# Designing a minibinder against FlgA

The surface that the binder covers is made mostly of β-strands, with a few loop residues alongside. Small side chains such as serine, threonine and alanine mix here with branched hydrophobic ones and several charged ones. It belongs to FlgA, the flagellar basal body P-ring formation protein of Gammaproteobacteria.

The target sequence, possibly a single domain of the protein: MRWPALLLLTLPIAAHAAPAQLVVSVASGAHETVTYRYPLEAVKQELDLRESARYDVALKDKATGRDVCREAQYKTGLLLTLRPLAANGSGSQSVEVVGQVSELASLTDGAKLSCGTNQEISLAHRAFSDTVVVEQNRSRAIVIDGQHTVILKMQ

The starting minibinder, 78 residues long: MKRSEKIRNIIKAFFAANNDGEIDPKKLDEIVKAFLKALKYNDLDEFKDYMSSELPEEFEEIEDLVEFIFKEFKKSLQ

Predicted structure:
């Protein structure tokens, strides 16, 4: 008469770790905080947190001589790229963080055509690049352009 | 952006990453107020001691942020 084998099977499962995840949270003032969870198996993640807005284009088509009016779009906000670097078993992960912040610099009325008014747009872009190390079950904070907070956590 | 708003953003993002995006608004307000008061100290050890004593239960959760917030808002003093 011996112990049931079922009791021994429960101990090995306690040592089995789930795949590690990279948790990314972004807060940008008035916008609601957004959170993304990626398996560390992913090579690169792109987070496009920009917002689209519209502006008017009015121009004379040189081929036809006709006035053409249409809406165009532009994007402002944070574009973020996260690339986990070479995997390791030490409980830390290096992550390459590349960010671009786009802002509207000017939007002014220009030529008036029969179908509408042309608008002239200028955007400003600022870049951020860093490589950060995130330890297991720890958090790392980054502030981009003084207004976007990115929290990275490996769990 | 106001200093309180920057701190609030950091805390919101941290709890989103660590607690699935939920933090009680009153608790958030308390943490922000504690950090604003703690920033009167220009020494990191005093800053940590204040946060630990003011928010003893929360300090273990936010420990990763305490040094970061100090450095972020005290760059001009260093």
């Amino acid at each position: 008469m011996r112990w049931p084998a079922l009791l021994l099977l429960t101990l090995p499962i306690a040592a089995h770790a789930a795949p590690a995840q990279l948790v990314v949270s972004v807060a940008s003032g008035a916008h609601e905080t957004v959170t993304y969870r990626y398996p560390l198996e992913a090579v690169k993640q792109e987070l496009d947190l920009r917002e689209s807005a519209r502006y008017d284009v009015a121009l004379k088509d040189k081929a036809t001589g006709r006035d053409v009016c249409r809406e165009a779009q532009y994007k402002t906000g944070l574009l973020l790229t996260l690339r986990p670097l070479a995997a390791n078993g030490s409980g830390s992960q290096s992550v390459e963080v590349v960010g671009q912040v786009s802002e509207l610099a000017s939007l002014t009325d220009g030529a008036k055509l029969s179908c509408g008014t042309n608008q002239e747009i200028s955007l400003a872009h600022r870049a951020f690049s860093d490589t950060v190390v995130v330890e297991q079950n720890r958090s790392r904070a980054i502030v981009i352009d003084g207004q976007h907070t990115v929290i990275l956590k490996m769990q | 952006m106001k200093r309180s708003e920057k701190i609030r953003n950091i805390i919101k993002a941290f709890f989103a990453a660590n607690n699935d995006g939920e933090i009680d608004p009153k608790k958030l307000d308390e943490i922000v107020k504690a950090f604003l008061k703690a920033l009167k100290y220009n020494d990191l050890d005093e800053f940590k001691d204040y946060m630990s004593s003011e928010l003893p239960e929360e300090f273990e959760e936010i420990e990763d942020l305490v040094e970061f917030i100090f450095k972020e808002f005290k760059k001009s003093l260093q």

All structures and changes in binding here come from computation, not experiment. Each candidate is made from, and compared with, the best design so far, called the incumbent.

## 1. A17Y

A17Y, in binder helix 1, is predicted to weaken binding. A methyl group gives way to a large aromatic ring, but neither this candidate nor the starting design can be placed reliably on the target, so contacts cannot explain the result. The starting design remains the incumbent.

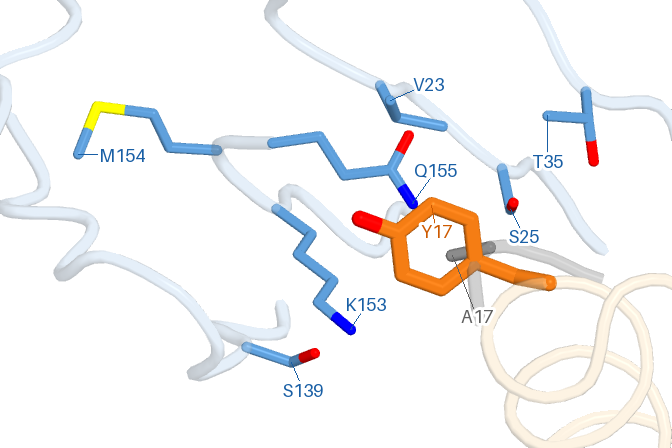
A17Y near target S25, T35 and K153, with the old side chain gray, the new one orange and target residues blue. In every panel, a dashed line is a polar contact in that particular model; the text goes by what most predictions agree on, which may be fewer bonds.

## 2. K6Q/N9L

With K6Q/N9L, both in helix 1, predicted affinity is about the same. The candidate does have a defined pose, in which L9 lies against target A27, S28 and G29, and Q6 grazes target G146. Plausible contacts alone evidently do not guarantee a gain, and neither replacement is kept.

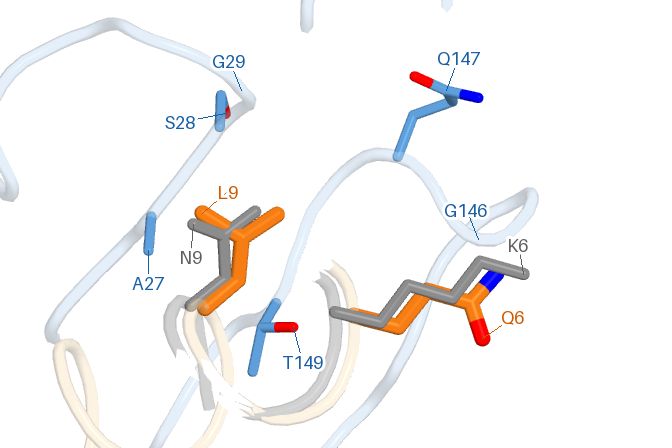
K6Q/N9L with target A27, S28, G29 and G146.

## 3. D64E

The calculation favors D64E, in helix 4. Whereas the starting design has no dependable pose, E64 rests against target R138, forms a salt bridge with it and hydrogen-bonds to the backbone of target S139. Glutamate keeps the charge of aspartate and adds a methylene group, so the extra reach probably brings the carboxylate to these partners. This candidate becomes the incumbent.

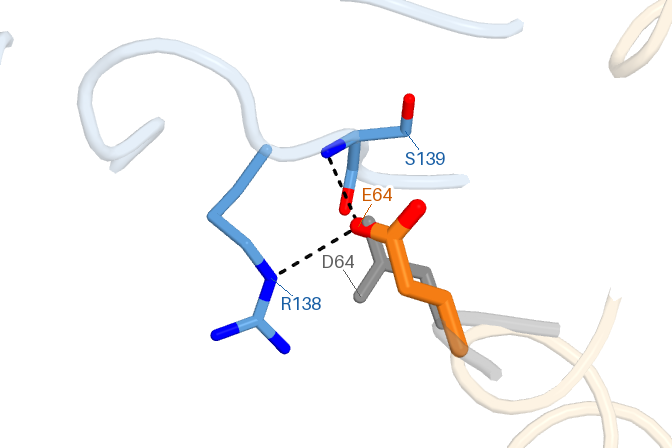
D64E beside target R138 and S139.

## 4. N9L/F68I

N9L/F68I is predicted to strengthen binding greatly. In helix 1, N9 touches target A27 and S28 and hydrogen-bonds to the backbone of G29 and Q147. Leucine gives up those bonds and packs against the same residues, suggesting that this patch suits a nonpolar side chain. In helix 4, F68 contacts target A141 and V143, whereas the smaller I68 meets S139.

Elsewhere, binder K6 moves from target G146 to V143, while binder M1 and A16 gain contact with target G146 and T33, respectively. N9L also appears in candidate 2, but in a different background, so the credit cannot be divided. Both replacements join D64E in the incumbent.

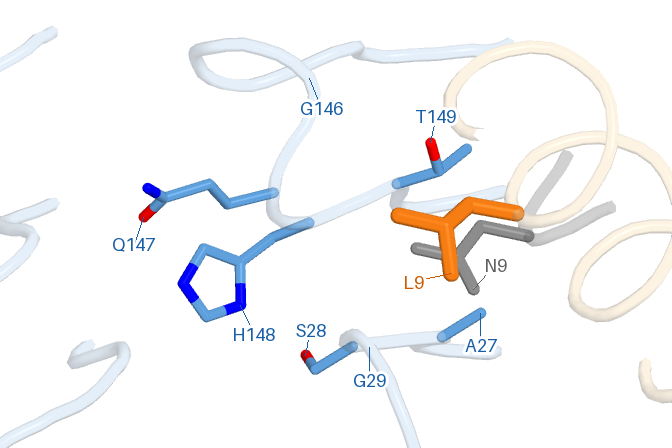
N9L among target A27, S28, G29 and Q147.

## 5. M1D/A16G

Predicted affinity is higher with M1D/A16G. At the binder's N-terminus, M1 leans on target G146 and Q147, while D1 makes no lasting contact. In helix 1, A16 touches target T33, whereas G16 hydrogen-bonds through its backbone to target T35.

The backbone hydrogen bond to target S25 also passes from binder A17 to A13, which trades packing on S25 for packing on target T149. Glycine usually costs helix stability, but losing the methyl may let this helix settle closer to the strands. Neither replacement is tested alone, and both are carried forward.

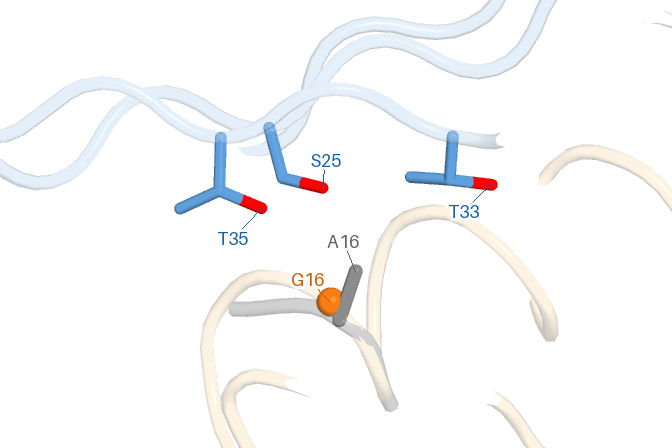
A16G with target S25, T33 and T35.

## 6. L9K/F14H

L9K/F14H, in helix 1, is strongly disfavored by the calculation. In the incumbent, L9 covers the patch around target A27 and F14 rests on target S139; the candidate has no reliable placement. Burying a lysine charge or losing the phenyl ring's nonpolar surface could each be costly. The incumbent stays.

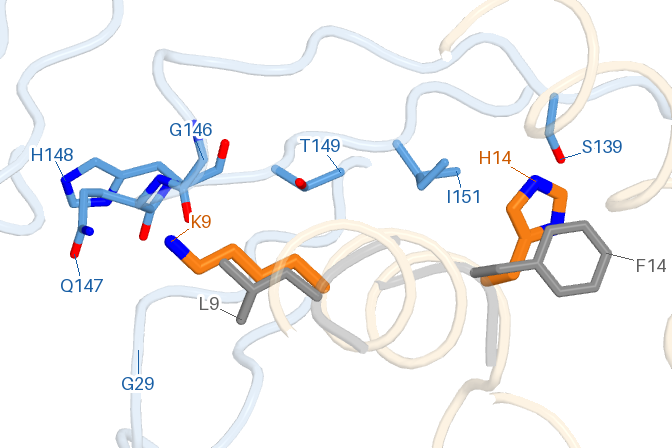
L9K/F14H laid onto the incumbent's pose, near target G29, S139 and Q147.

## 7. L9A/G16K

L9A/G16K is predicted to impair binding severely. A9 only brushes target A27 and T149, apparently too short to fill the space that leucine occupies. K16 contacts target T33 in place of glycine's bond to T35.

Binder A13 loses its packing on target T149 and hands the S25 hydrogen bond back to A17. This largely reverses the rearrangement in candidate 5, as though a side chain at position 16 displaces the helix. Neither replacement is kept.

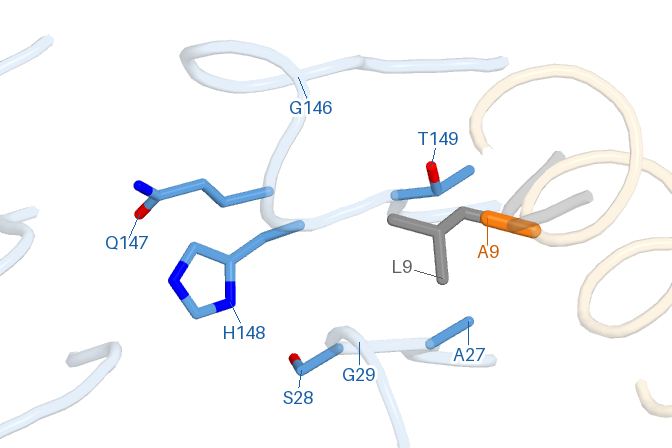
L9A with target A27, G29, Q147 and T149.

## 8. A13W/N18S

Predicted affinity is far lower for A13W/N18S, both in helix 1. The incumbent's A13 fits against target T149 and I151, with its backbone near enough to bond to S25, which probably leaves no room for tryptophan. N18 hydrogen-bonds to target S139 and K153, a span that serine may be too short to bridge. These are inferences from the incumbent, since the discarded candidate has no trustworthy pose.

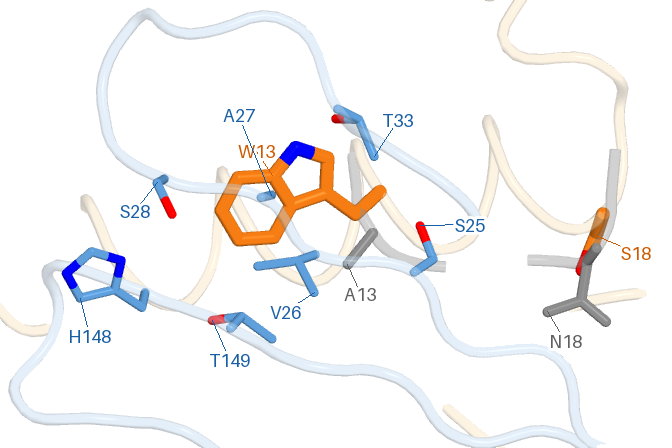
A13W/N18S overlaid on the incumbent's pose, with target S25, A27 and T149.

## 9. G16L/N18E

G16L/N18E is predicted to be very harmful. No dependable arrangement replaces the one in which G16 bonds to target T35 and N18 to target S139 and K153. Leucine adds bulk where the backbone approaches the target. Glutamate might seem a good partner for K153, but it is longer than asparagine and its carboxylate cannot donate a hydrogen bond. The incumbent is unchanged.

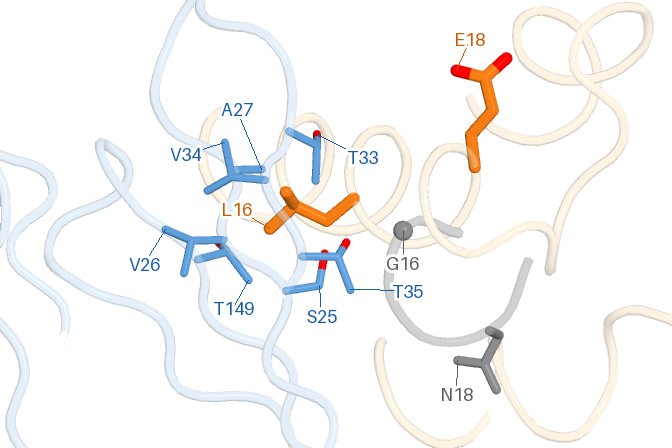
G16L/N18E placed on the incumbent's pose, near target S25, T33 and T35.

## 10. A17Q

On its own, A17Q is predicted to weaken binding sharply. The methyl of A17 sits against target I151, and with glutamine there the binder no longer docks convincingly. Here the effect belongs to a single position, where a longer, polar side chain probably cannot fit between helix and strand. Alanine is retained.

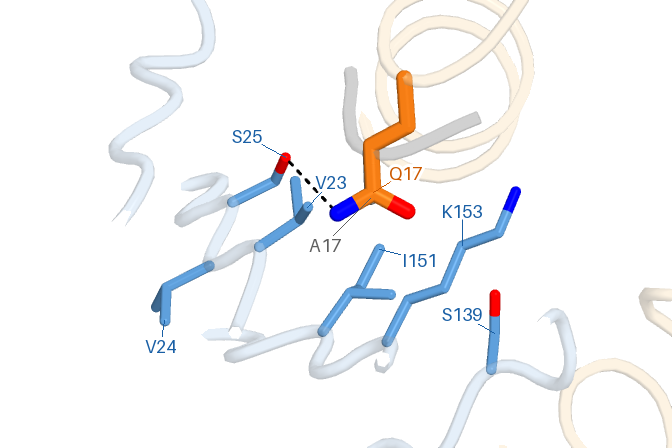
A17Q with target V23, S25, I151 and K153.

## 11. F14L/A17Y

The calculation heavily disfavors F14L/A17Y. The incumbent's contacts from F14 to target S139 and from A17 to target I151 give way to an uncertain pose. Leucine keeps position 14 nonpolar but changes its shape. Candidates 1 and 10 suggest that bulk at position 17 could suffice to explain the loss, so this rejected pair says little about F14L itself.

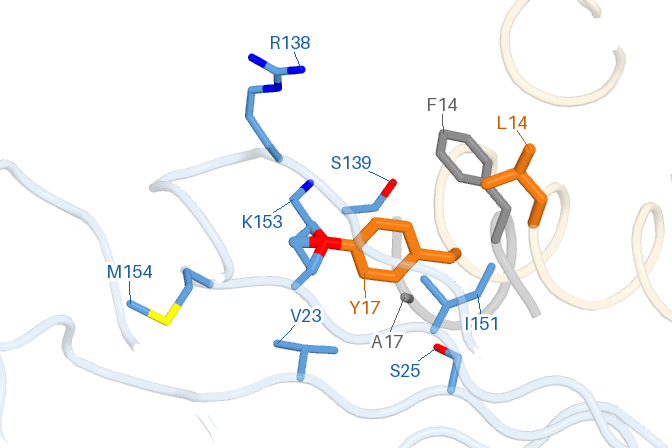
F14L/A17Y near target S25, S139 and I151.

## 12. A13K/A17L

With A13K/A17L, predicted affinity is much lower. Both alanines touch target I151 from successive turns of helix 1, and the candidate cannot be positioned with confidence. Leucine is nonpolar but much larger than alanine, while lysine adds both length and charge. Crowding is the likely problem, and the incumbent stands.

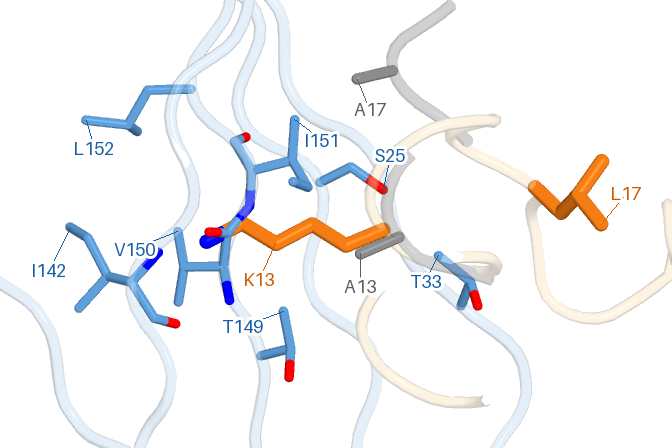
A13K/A17L superimposed on the incumbent's pose, with target S25, T149 and I151.

## 13. A17E/N18H

A17E/N18H is predicted to impair binding greatly. E17 only skims target T35 and R37 instead of resting on I151, and H18 finds no stable partner to replace target S139 and K153. The bond from binder A13 to target S25 disappears, as does the salt bridge from binder loop residue D20 to target R37. Larger side chains here seem to unseat their neighbors too, and the pair is dropped.

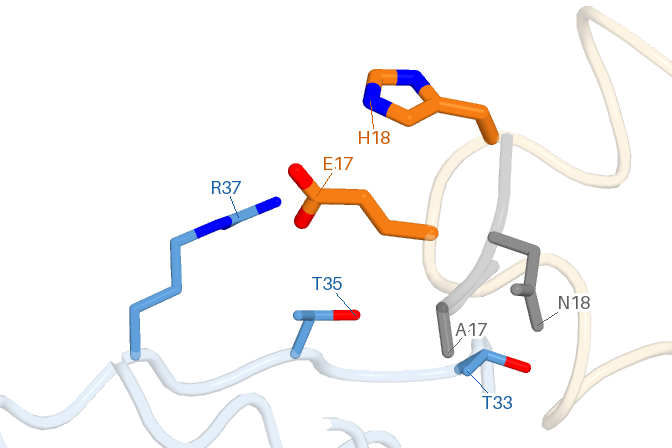
A17E/N18H with target T33, T35 and R37, the incumbent laid onto the candidate's pose.

## 14. I10L/F14T

I10L/F14T, in helix 1, is strongly disfavored by the calculation. The incumbent's I10 nestles against target V143 and T149, and F14 against S139, but the candidate's placement is unresolved. Leucine has the size of isoleucine with different branching, and threonine removes most of the nonpolar surface at position 14. Either could spoil the fit, and neither is adopted.

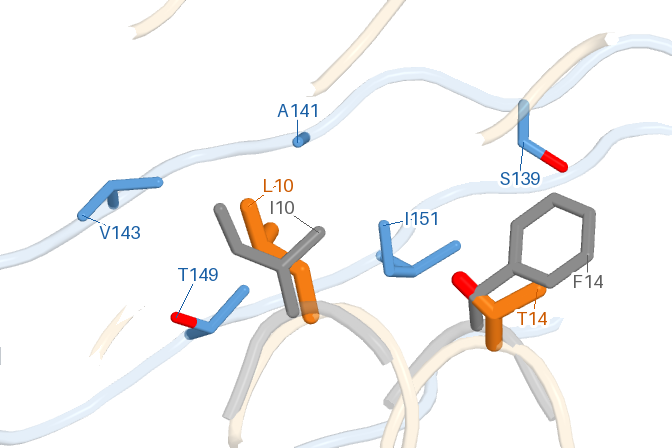
I10L/F14T laid onto the incumbent's pose, beside target S139, V143 and T149.

## 15. G16E/E61D

Predicted affinity falls steeply with G16E/E61D. Position 61, in helix 4, has no persistent target contact with either side chain. E16 lies against target T33, the S25 bond shifts from binder A13 to A17, A13 leaves target T149, and N18 loses its bond to target S139. A new hydrogen bond from binder N19 to target R37 does not compensate.

Alanine, lysine and glutamate at position 16 all accompany a similar shift, which points to size more than charge, although an effect of E61D cannot be excluded. The incumbent holds.

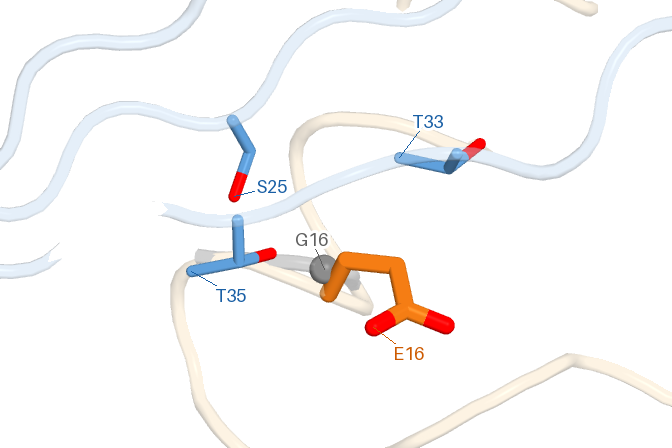
G16E beside target S25, T33 and T35.

## 16. L9P/A13S

L9P/A13S is predicted to be highly harmful. P9 makes only glancing contact with target A27, G146 and T149, and binder K6 leaves target V143. S13 keeps the backbone bond to target S25 and the packing on I151, and adds hydrogen bonds to both. Binder E22 also gains contact with target T33.

Proline lacks the backbone NH that a helix needs, so distortion and lost leucine packing plausibly outweigh these additions. Serine is not tested separately, and the pair is set aside.

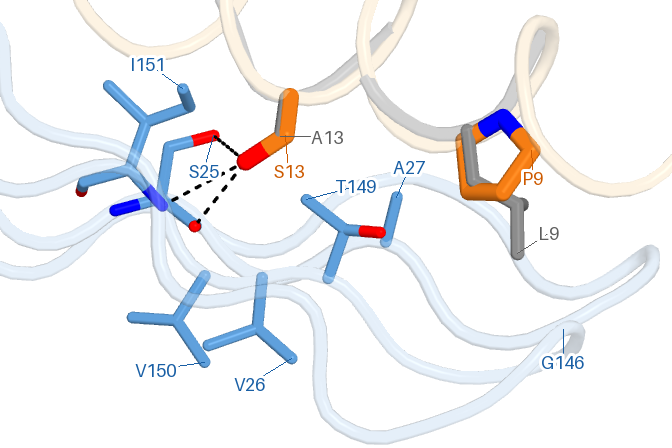
L9P/A13S with target S25, A27, T149 and I151.

## 17. A13Y/E72F

A13Y/E72F is predicted to weaken binding markedly. In helix 4, E72 lies against target V143, a seemingly reasonable neighbor for phenylalanine. Tyrosine, however, must enter the narrow space that A13 occupies by target T149 and I151. As with tryptophan and lysine there, no credible pose emerges, making crowding the likelier cause. The incumbent remains.

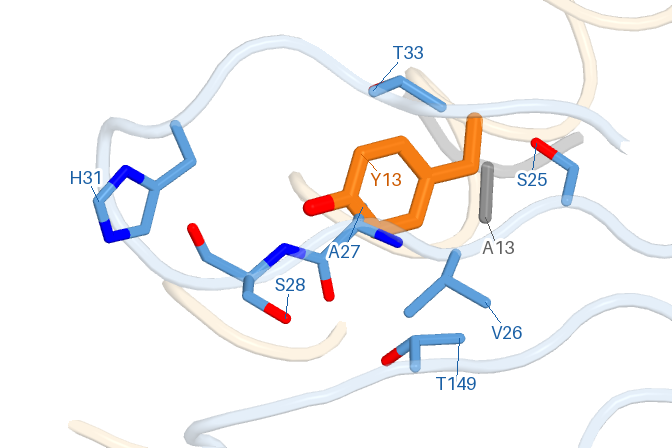
A13Y overlaid on the incumbent's pose, near target S25, A27 and T149.

## 18. K71Q/E72R

For K71Q/E72R, in helix 4, predicted affinity is far lower. K71 sits near the positive charge of target R140, so glutamine might be expected to ease repulsion. Arginine at position 72, though, replaces the glutamate resting on target V143 and puts a positive charge back nearby. Without a reliable pose for the candidate, the cause stays uncertain. Neither replacement is kept.

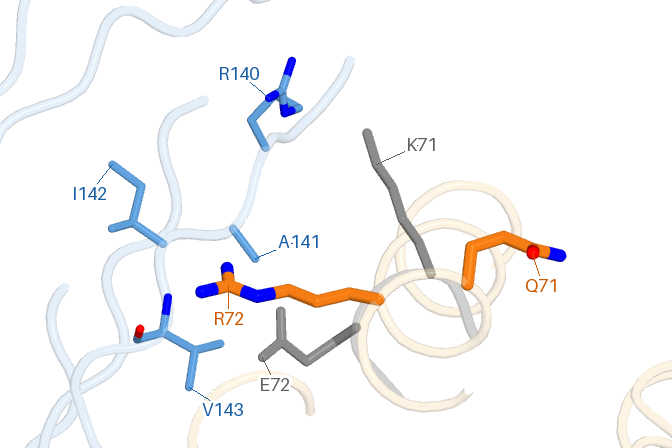
K71Q/E72R placed on the incumbent's pose, with target R140 and V143.

## The best design and what FlgA wants

The best design is candidate 5, which carries M1D/N9L/A16G/D64E/F68I. Its predicted affinity is far higher than that of the starting design, and its interface is modelled with confidence.

Its sequence: DKRSEKIRLIIKAFFGANNDGEIDPKKLDEIVKAFLKALKYNDLDEFKDYMSSELPEEFEEIEELVEIIFKEFKKSLQ

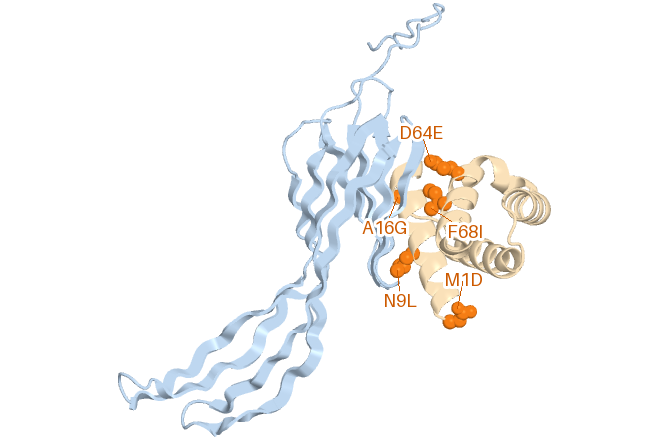
The whole final complex, with the target pale blue, the binder pale orange and side chains that differ from the start as orange spheres.

The predictions favor a helix lying close against the target's strands, with very small residues at the tightest points: alanine at binder positions 13 and 17, by target I151, and glycine at 16, by target T35. Larger nonpolar side chains sit alongside, with L9 on the patch around target A27, I10 on V143 and T149, and F14 on S139. Polar contacts complete this region, from binder K12 to the backbone of target G29, from N18 to target S139 and K153, and from D20 to target R37.

On helix 4, the predictions favor glutamate over aspartate at position 64, where it joins binder E67 in pairing with target R138. Binder I68 and E72 add packing on target S139 and V143, respectively.

The calculation argues against bulk at positions 13, 16 and 17, and against a short, charged or helix-breaking residue at 9. It also disfavors every candidate that replaces I10, F14, N18 or E72. Only positions 17 and 64 are tested by single replacements, so the other preferences rest on pairs and are less certain.